Scientist: The target is conjugal transfer protein TraB from Desulfovibrionaceae.

Target sequence: MDKYQKQALQVAKEVVIKFIEVGRISPSNFGQNFDVIYKDIMRTMTGETAGDGSREEELAQKETDKDA

Starting binder: SNVMEEYKELLEMVKELTPAELKDFKEASAHVGKTLGNYANKPIAEVLEKYGGLTEEAIEEIEEIIENYGSVFIDIMKFFIKVIKKKYQ

Predicted starting complex, target first:
């Protein structure tokens, strides 16, 4: 993983955890919220202004839930 | 420390859950695991393409990816356990 991917993953974790604590993220909406939060952080960190991200809401990739 | 030690900590917390709490934990872990697994699939596939297969270099990079996503999974699940326990207080 590159440096920005690692950093975005860690920041997204911290943001999602705070939303979990206040009840704004639940198991059923986790994936949707994590996706939005991670992508926003990546955009901010890289300085890229994609502008409109509204067309890409259907990126529902999924599979293996295996971790180490 | 490696992700296996973090996983052992999570398992100790899971052992203390009631049957109702454990059911909620399993549901949460399925959602979180599916999401993080989808995110891990892309960089893993890119590593395999970069090296042309499962070389020693590819295995090392994939291990790093798995450790990073695994650590994030564990931390998120620890916080879901806290929320689950509050639900049943």
């Amino acid at each position: 993983m590159d440096k920005y991917q690692k950093q975005a993953l860690q920041v997204a974790k911290e943001v999602v955890i705070k939303f979990i604590e206040v009840g704004r993220i639940s198991p059923s909406n986790f994936g949707q919220n994590f996706d939005v939060i991670y992508k926003d952080i990546m955009r901010t960190m890289t300085g890229e202004t994609a502008g409109d991200g509204s067309r890409e809401e259907e990126l529902a990739q999924k599979e293996t839930d295996k971790d180490a | 420390s490696n992700v296996m030690e973090e996983y052992k900590e999570l398992l100790e917390m899971v052992k203390e859950l009631t049957p109702a709490e454990l059911k909620d934990f399993k549901e949460a872990s399925a959602h979180v695991g599916k999401t993080l697994g989808n995110y891990a699939n892309k960089p893993i596939a890119e590593v395999l393409e970069k090296y042309g297969g499962l070389t020693e270099e590819a295995i090392e990079e994939i291990e790093e990816i798995i450790e990073n996503y695994g650590s994030v999974f564990i931390d998120i699940m620890k916080f879901f356990i806290k929320v689950i326990k509050k639900k049943y207080q």

Colleague: All the structures and outcomes we discuss are computed predictions, plausible but not checked by measurement.

Scientist: What does N68→W, in the binder's helix 3, do in the first round?

Colleague: Predicted binding is about the same, so the baseline keeps N68. The asparagine rests against target M1. Tryptophan also reaches target K6 and Q10, and binder P43 now meets M1, but the broader contact brings no clear benefit.

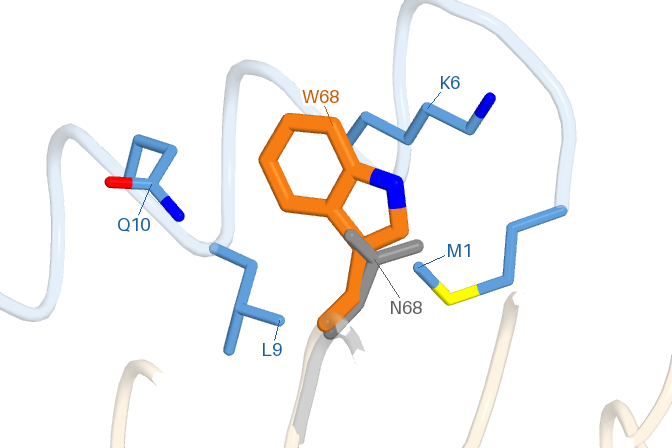
N68→W, with the old side chain in gray, the new one in orange, and target M1, K6, L9 and Q10 in blue. In every panel, a dashed line is a polar contact in that particular model; the text counts only contacts that most of the models share.

Scientist: And F73→N, in the same helix?

Colleague: Predicted affinity holds level, and F73 stays. Neither side chain makes lasting contact with the target, which probably explains why such a different chemistry is tolerated.

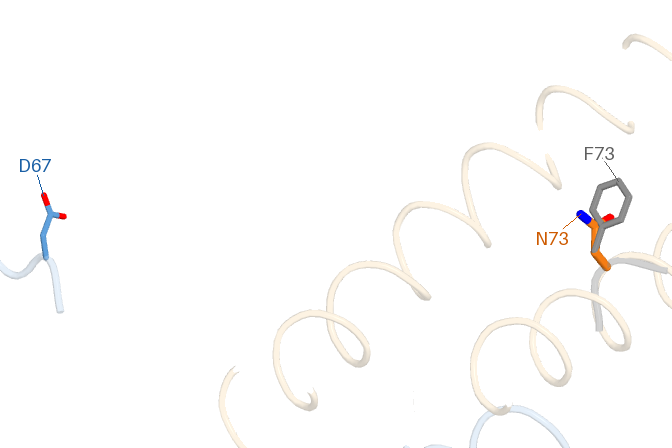
F73→N, shown with target D67.

Scientist: What happens with V32→W in helix 2?

Colleague: Predicted binding is far weaker. Valine sits against target F30, whereas with tryptophan the calculation finds no reliable bound arrangement. The likely reason is that a large double ring cannot fit where a compact hydrophobic group does. V32 stays.

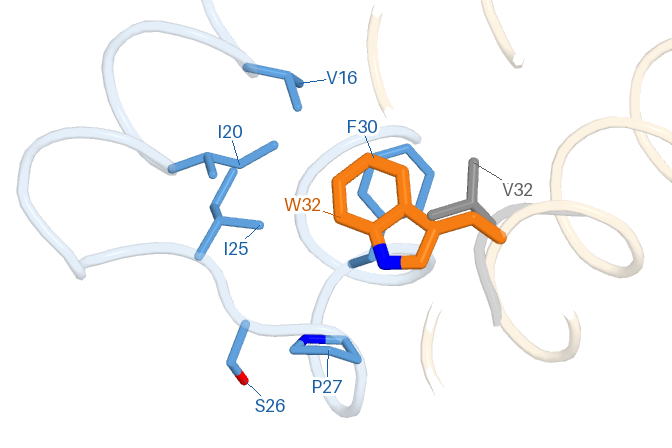
V32→W laid onto the baseline pose, with target V16, I20, I25, S26, P27 and F30.

Scientist: How does A28→V + I65→Y fare?

Colleague: The pair is strongly disfavored by the calculation and is dropped. In the baseline, A28 in helix 2 touches target P27, and I65 in helix 3 touches target M1. The variant cannot be placed with confidence. Both side chains grow, so crowding is plausible, but this round cannot assign the blame to either.

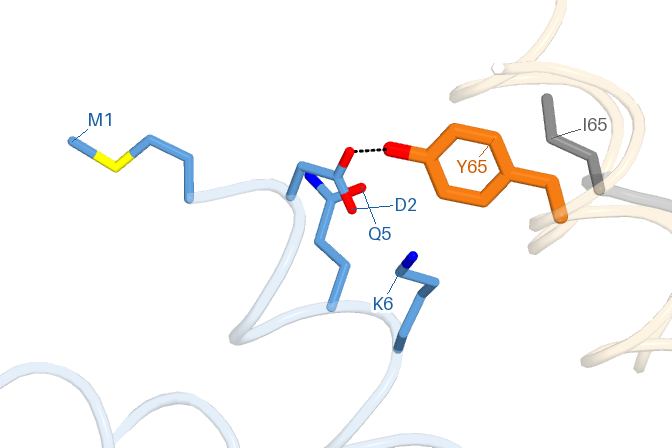
I65→Y, with target M1, D2, Q5 and K6.

Scientist: What about I76→Y in helix 3?

Colleague: Predicted affinity falls sharply, so I76 remains. Isoleucine lies against target K13 and F30, and the tyrosine variant has no dependable pose. I suspect this spot has trouble accommodating a wider ring with a polar hydroxyl.

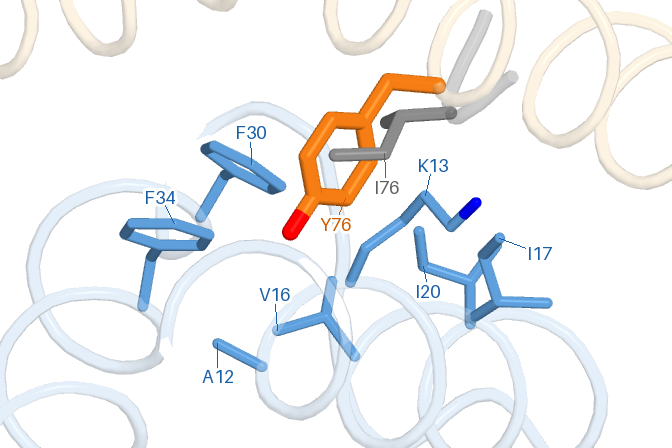
I76→Y laid onto the baseline pose, with target residues including K13, I17, F30 and F34.

Scientist: What comes of F25→Y + Y69→V?

Colleague: It is a far better predicted binder and becomes the baseline. Position 25, in helix 2, has no persistent target contact with either ring. In helix 3, Y69 lies against target M1 and L9, while valine only grazes them. Elsewhere, binder Y39 gains target L9, and binder V72 and I76 both gain target F34. Binder H31 loses its hydrogen bond to the target P27 backbone, while binder T35 and N68 lose target F34 and M1, respectively. Removing the bulky Y69 may let neighboring hydrophobic groups settle better, but neither mutation appears alone, so the credit belongs to the pair.

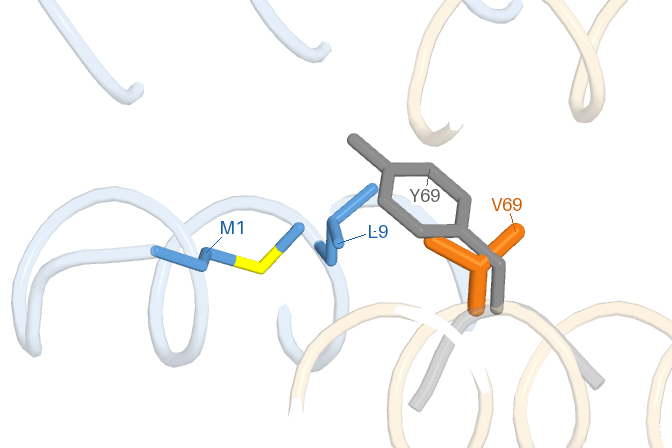
Y69→V, with target M1 and L9.

Scientist: On that baseline, what does T35→F do in helix 2?

Colleague: The modelled interaction gets much weaker, and T35 stays. Threonine touches target F30 and G31, and phenylalanine adds F34 and D35. The binder also shifts: its I76 trades target F34 for I17 and I20, and its F80 reaches target I25. Glycine lets a partner approach closely, so a large ring over G31 may force a poorer fit despite the added contacts.

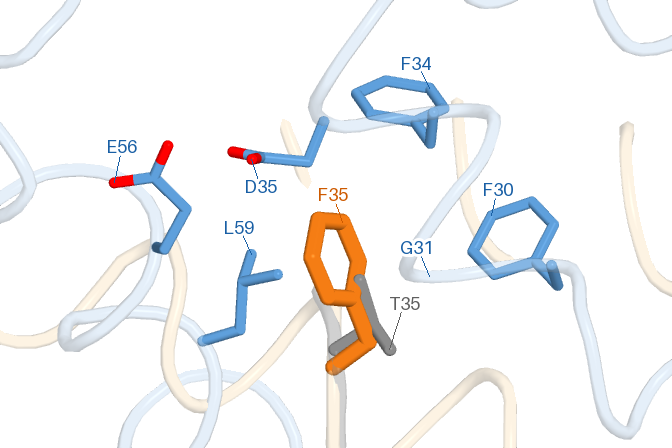
T35→F, with the old binder laid onto the new pose and target residues including F30, G31, F34 and D35.

Scientist: And V72→A in helix 3?

Colleague: Predicted binding is weaker, so valine is retained. It spans target L9, K13 and F34, while alanine reaches only K13. Binder Y39 also loses target L9, and binder I76 loses target F34. The binder recovers its H31 hydrogen bond and its T35 contact with target F34, but alanine seems too small to fill this hydrophobic patch.

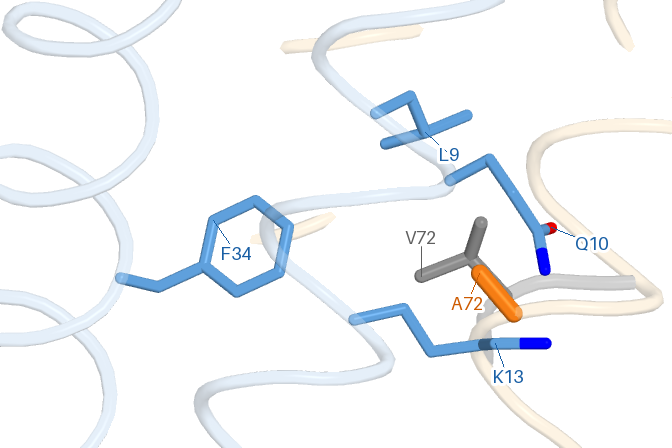
V72→A, with target L9, Q10, K13 and F34.

Scientist: How about D75→F, a turn along that helix?

Colleague: Predicted affinity falls, and D75 stays. Aspartate forms a salt bridge with target K13. Phenylalanine touches K13 and adds target I17, but cannot pair with the positive charge, and binder I76 loses its own contact with K13. The charge pair appears to be worth more than the added hydrophobic surface.

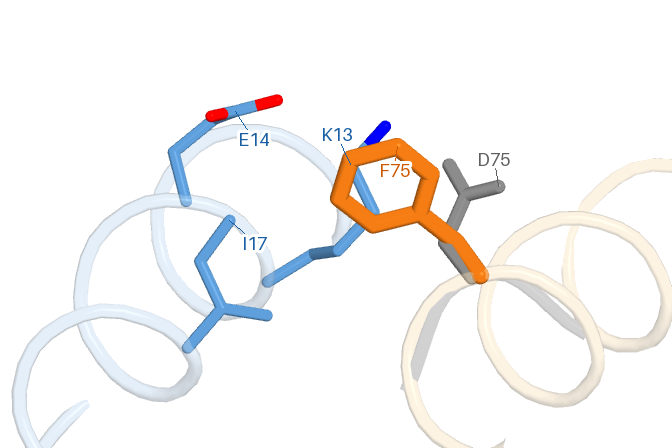
D75→F, with target K13, E14 and I17.

Scientist: What does the calculation make of F80→N, also in helix 3?

Colleague: It is heavily disfavored, so F80 remains. The ring nestles among target I20, S26, P27 and F30, and with asparagine no convincing complex emerges. A small polar amide probably cannot cover this largely nonpolar surface. The same swap is tolerated at binder position 73, which lacks such contacts.

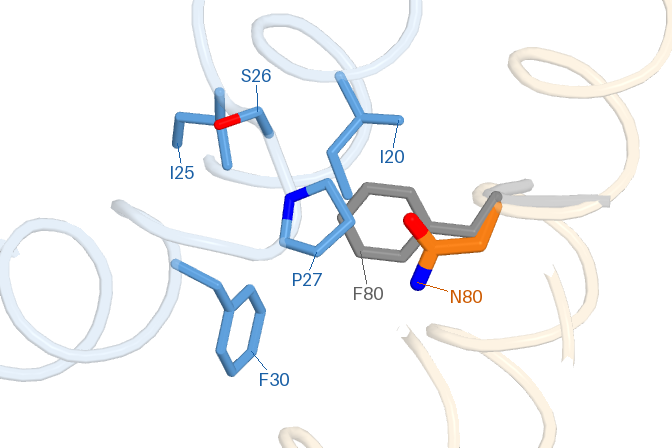
F80→N laid onto the baseline pose, with target I20, I25, S26, P27 and F30.

Scientist: Back in helix 2, what about T35→H?

Colleague: That is a poorer predicted binder, though the loss is smaller than with phenylalanine. Histidine keeps threonine's contacts with target F30 and G31, but binder I76 leaves target F34 for V16 and I20. Both rings disturb I76, suggesting that this position suits something small. Threonine stays.

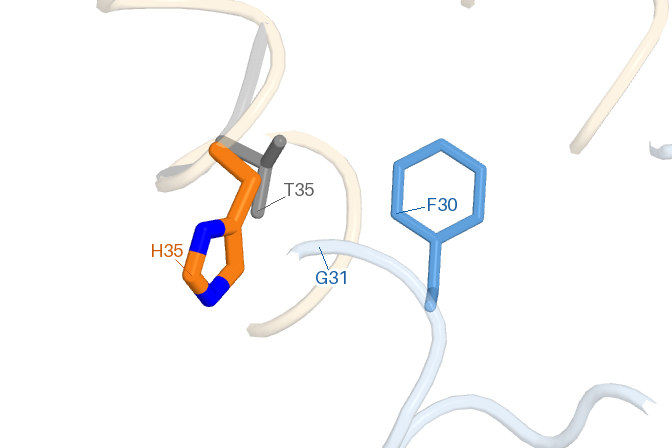
T35→H, with the old binder laid onto the new pose and target F30 and G31.

Scientist: And H31→Y, in the same helix?

Colleague: The modelled interaction is essentially unchanged, as is the baseline. Tyrosine leans on target P27 and S28 just as histidine does, so it appears to offer nothing new.

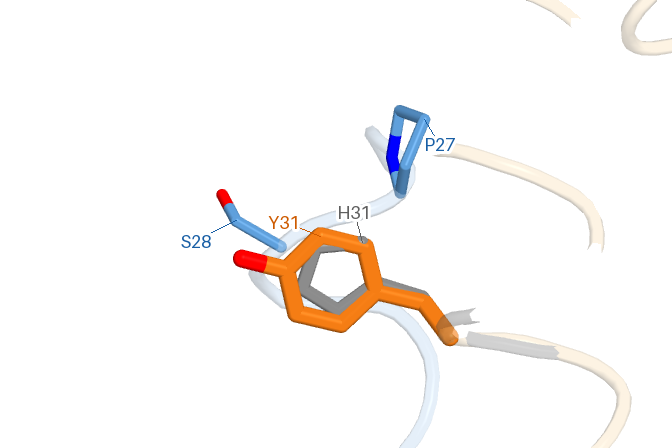
H31→Y, with target P27 and S28.

Scientist: What does A28→L do?

Colleague: Predicted affinity drops steeply, and A28 is kept. Alanine's methyl group meets target P27, while the leucine variant has no trustworthy placement. There is probably little room beside the proline ring. That fits the earlier pair containing A28→V, although it does not clear I65→Y.

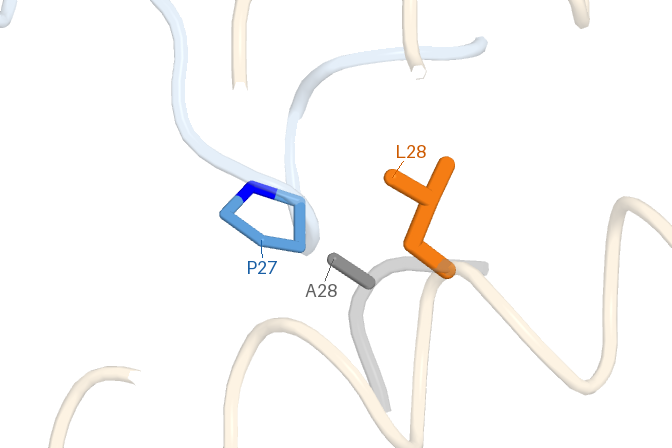
A28→L laid onto the baseline pose, with target P27.

Scientist: How does V72→E + D75→H turn out?

Colleague: Predicted binding is much weaker, and neither mutation is kept. The baseline has V72 against target L9, K13 and F34, and D75 paired with K13. The variant's position on the target is uncertain. Putting charge into a hydrophobic patch could be responsible, as could removing the salt bridge.

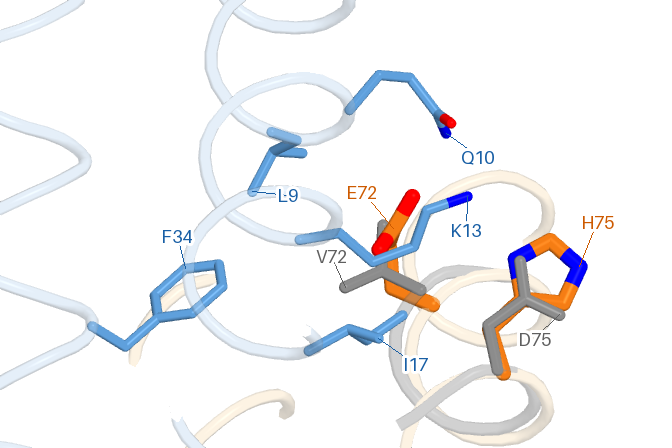
V72→E + D75→H laid onto the baseline pose, with target L9, Q10, K13, I17 and F34.

Scientist: And V72→E alone?

Colleague: It too is a far poorer predicted binder, again without a reliable pose, so glutamate is enough to do the damage. Although target K13 is nearby, burying a carboxylate beside target L9 and F34 probably costs more than any attraction repays. V72 stays, and the separate effect of D75→H remains unknown.

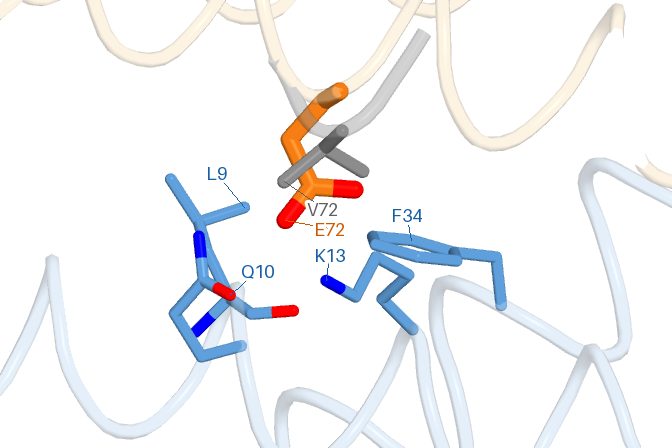
V72→E laid onto the baseline pose, with target L9, Q10, K13 and F34.

Scientist: What happens with H31→A?

Colleague: Predicted affinity rises, and the mutation joins the baseline. Alanine keeps histidine's contact with target P27 and gives up S28. Binder E27 now touches target P27, and target F34 meets binder T35 in place of V72 and I76. Since histidine and tyrosine perform alike, removing the ring may let helix 2 sit more comfortably, though the contacts alone do not establish why.

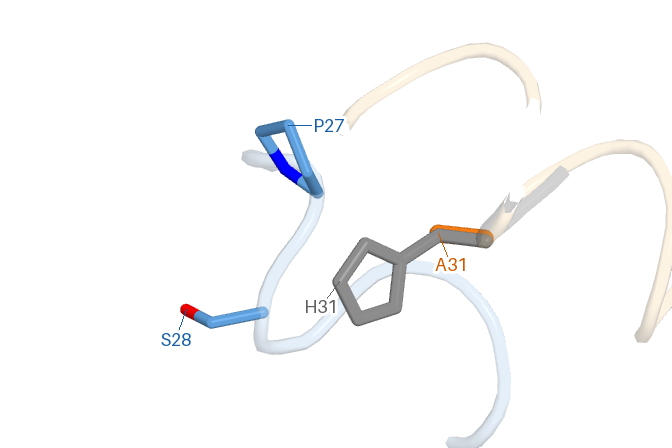
H31→A, with target P27 and S28.

Scientist: What about V83→A, toward the end of helix 3?

Colleague: The calculation has no clear preference, so V83 stays. Either residue only brushes target I20. The binder shifts and its I76 regains target F34, with no evident advantage.

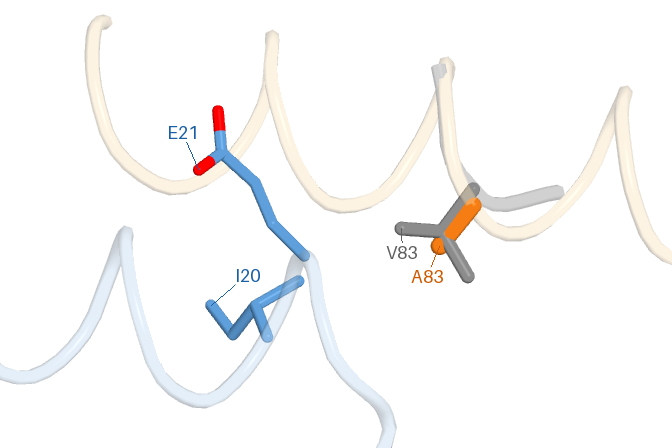
V83→A, with target I20 and E21.

Scientist: And F79→M, a turn earlier?

Colleague: The modelled interaction gets stronger, making this the new baseline. Phenylalanine lies against target I17 and E21. Methionine keeps both and adds target I20, while binder I76 picks up target F34. A flexible hydrophobic chain may follow this helical surface better than a rigid ring.

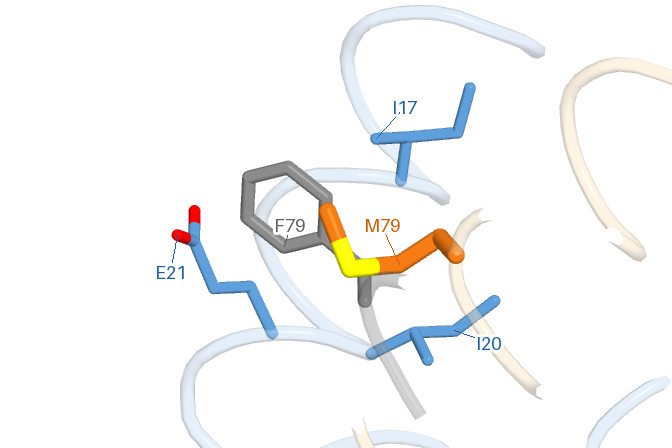
F79→M, with target I17, I20 and E21.

Scientist: Which design is best overall?

Colleague: The one carrying F25→Y + H31→A + Y69→V + F79→M. It is a far better predicted binder than the start, and its interface is modelled with confidence.

Final binder: SNVMEEYKELLEMVKELTPAELKDYKEASAAVGKTLGNYANKPIAEVLEKYGGLTEEAIEEIEEIIENVGSVFIDIMKMFIKVIKKKYQ

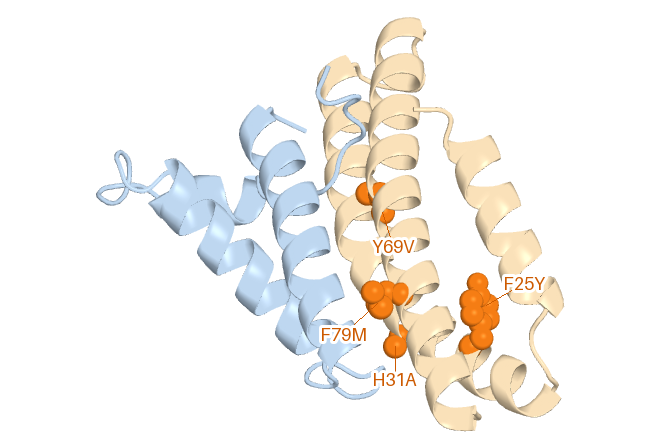
The final complex, with the target in pale blue, the binder in pale orange, and side chains that differ from the start as orange spheres.

Scientist: So what does this target want from a binder?

Colleague: The predictions favor two helices fitted closely to a mostly hydrophobic surface. On binder helix 2, they favor small side chains: alanines at 28 and 31 against target P27, valine at 32 against F30, and threonine at 35 against F30, G31 and F34. Binder L36 and Y39 also cover target F34, and Y39 hydrogen bonds to target D35, though no round varies them.

On helix 3, they favor hydrophobic groups of matching size: valine at 72 beside target K13, isoleucine at 76 against K13, I17, F30 and F34, methionine at 79 along I17, I20 and E21, and phenylalanine at 80 among I20, S26, P27 and F30. Aspartate at 75 is favored opposite target K13, and binder E64 forms an untested salt bridge with target K6. Tyrosine at 25 and valine at 69 are favored as a pair.

The predictions argue against bulk at binder positions 28, 32 and 35, tyrosine at 76, a smaller or negatively charged residue at 72, losing the charge at 75, and a small polar residue at 80. Across these rounds, a close fit appears to matter more than touching more of the target.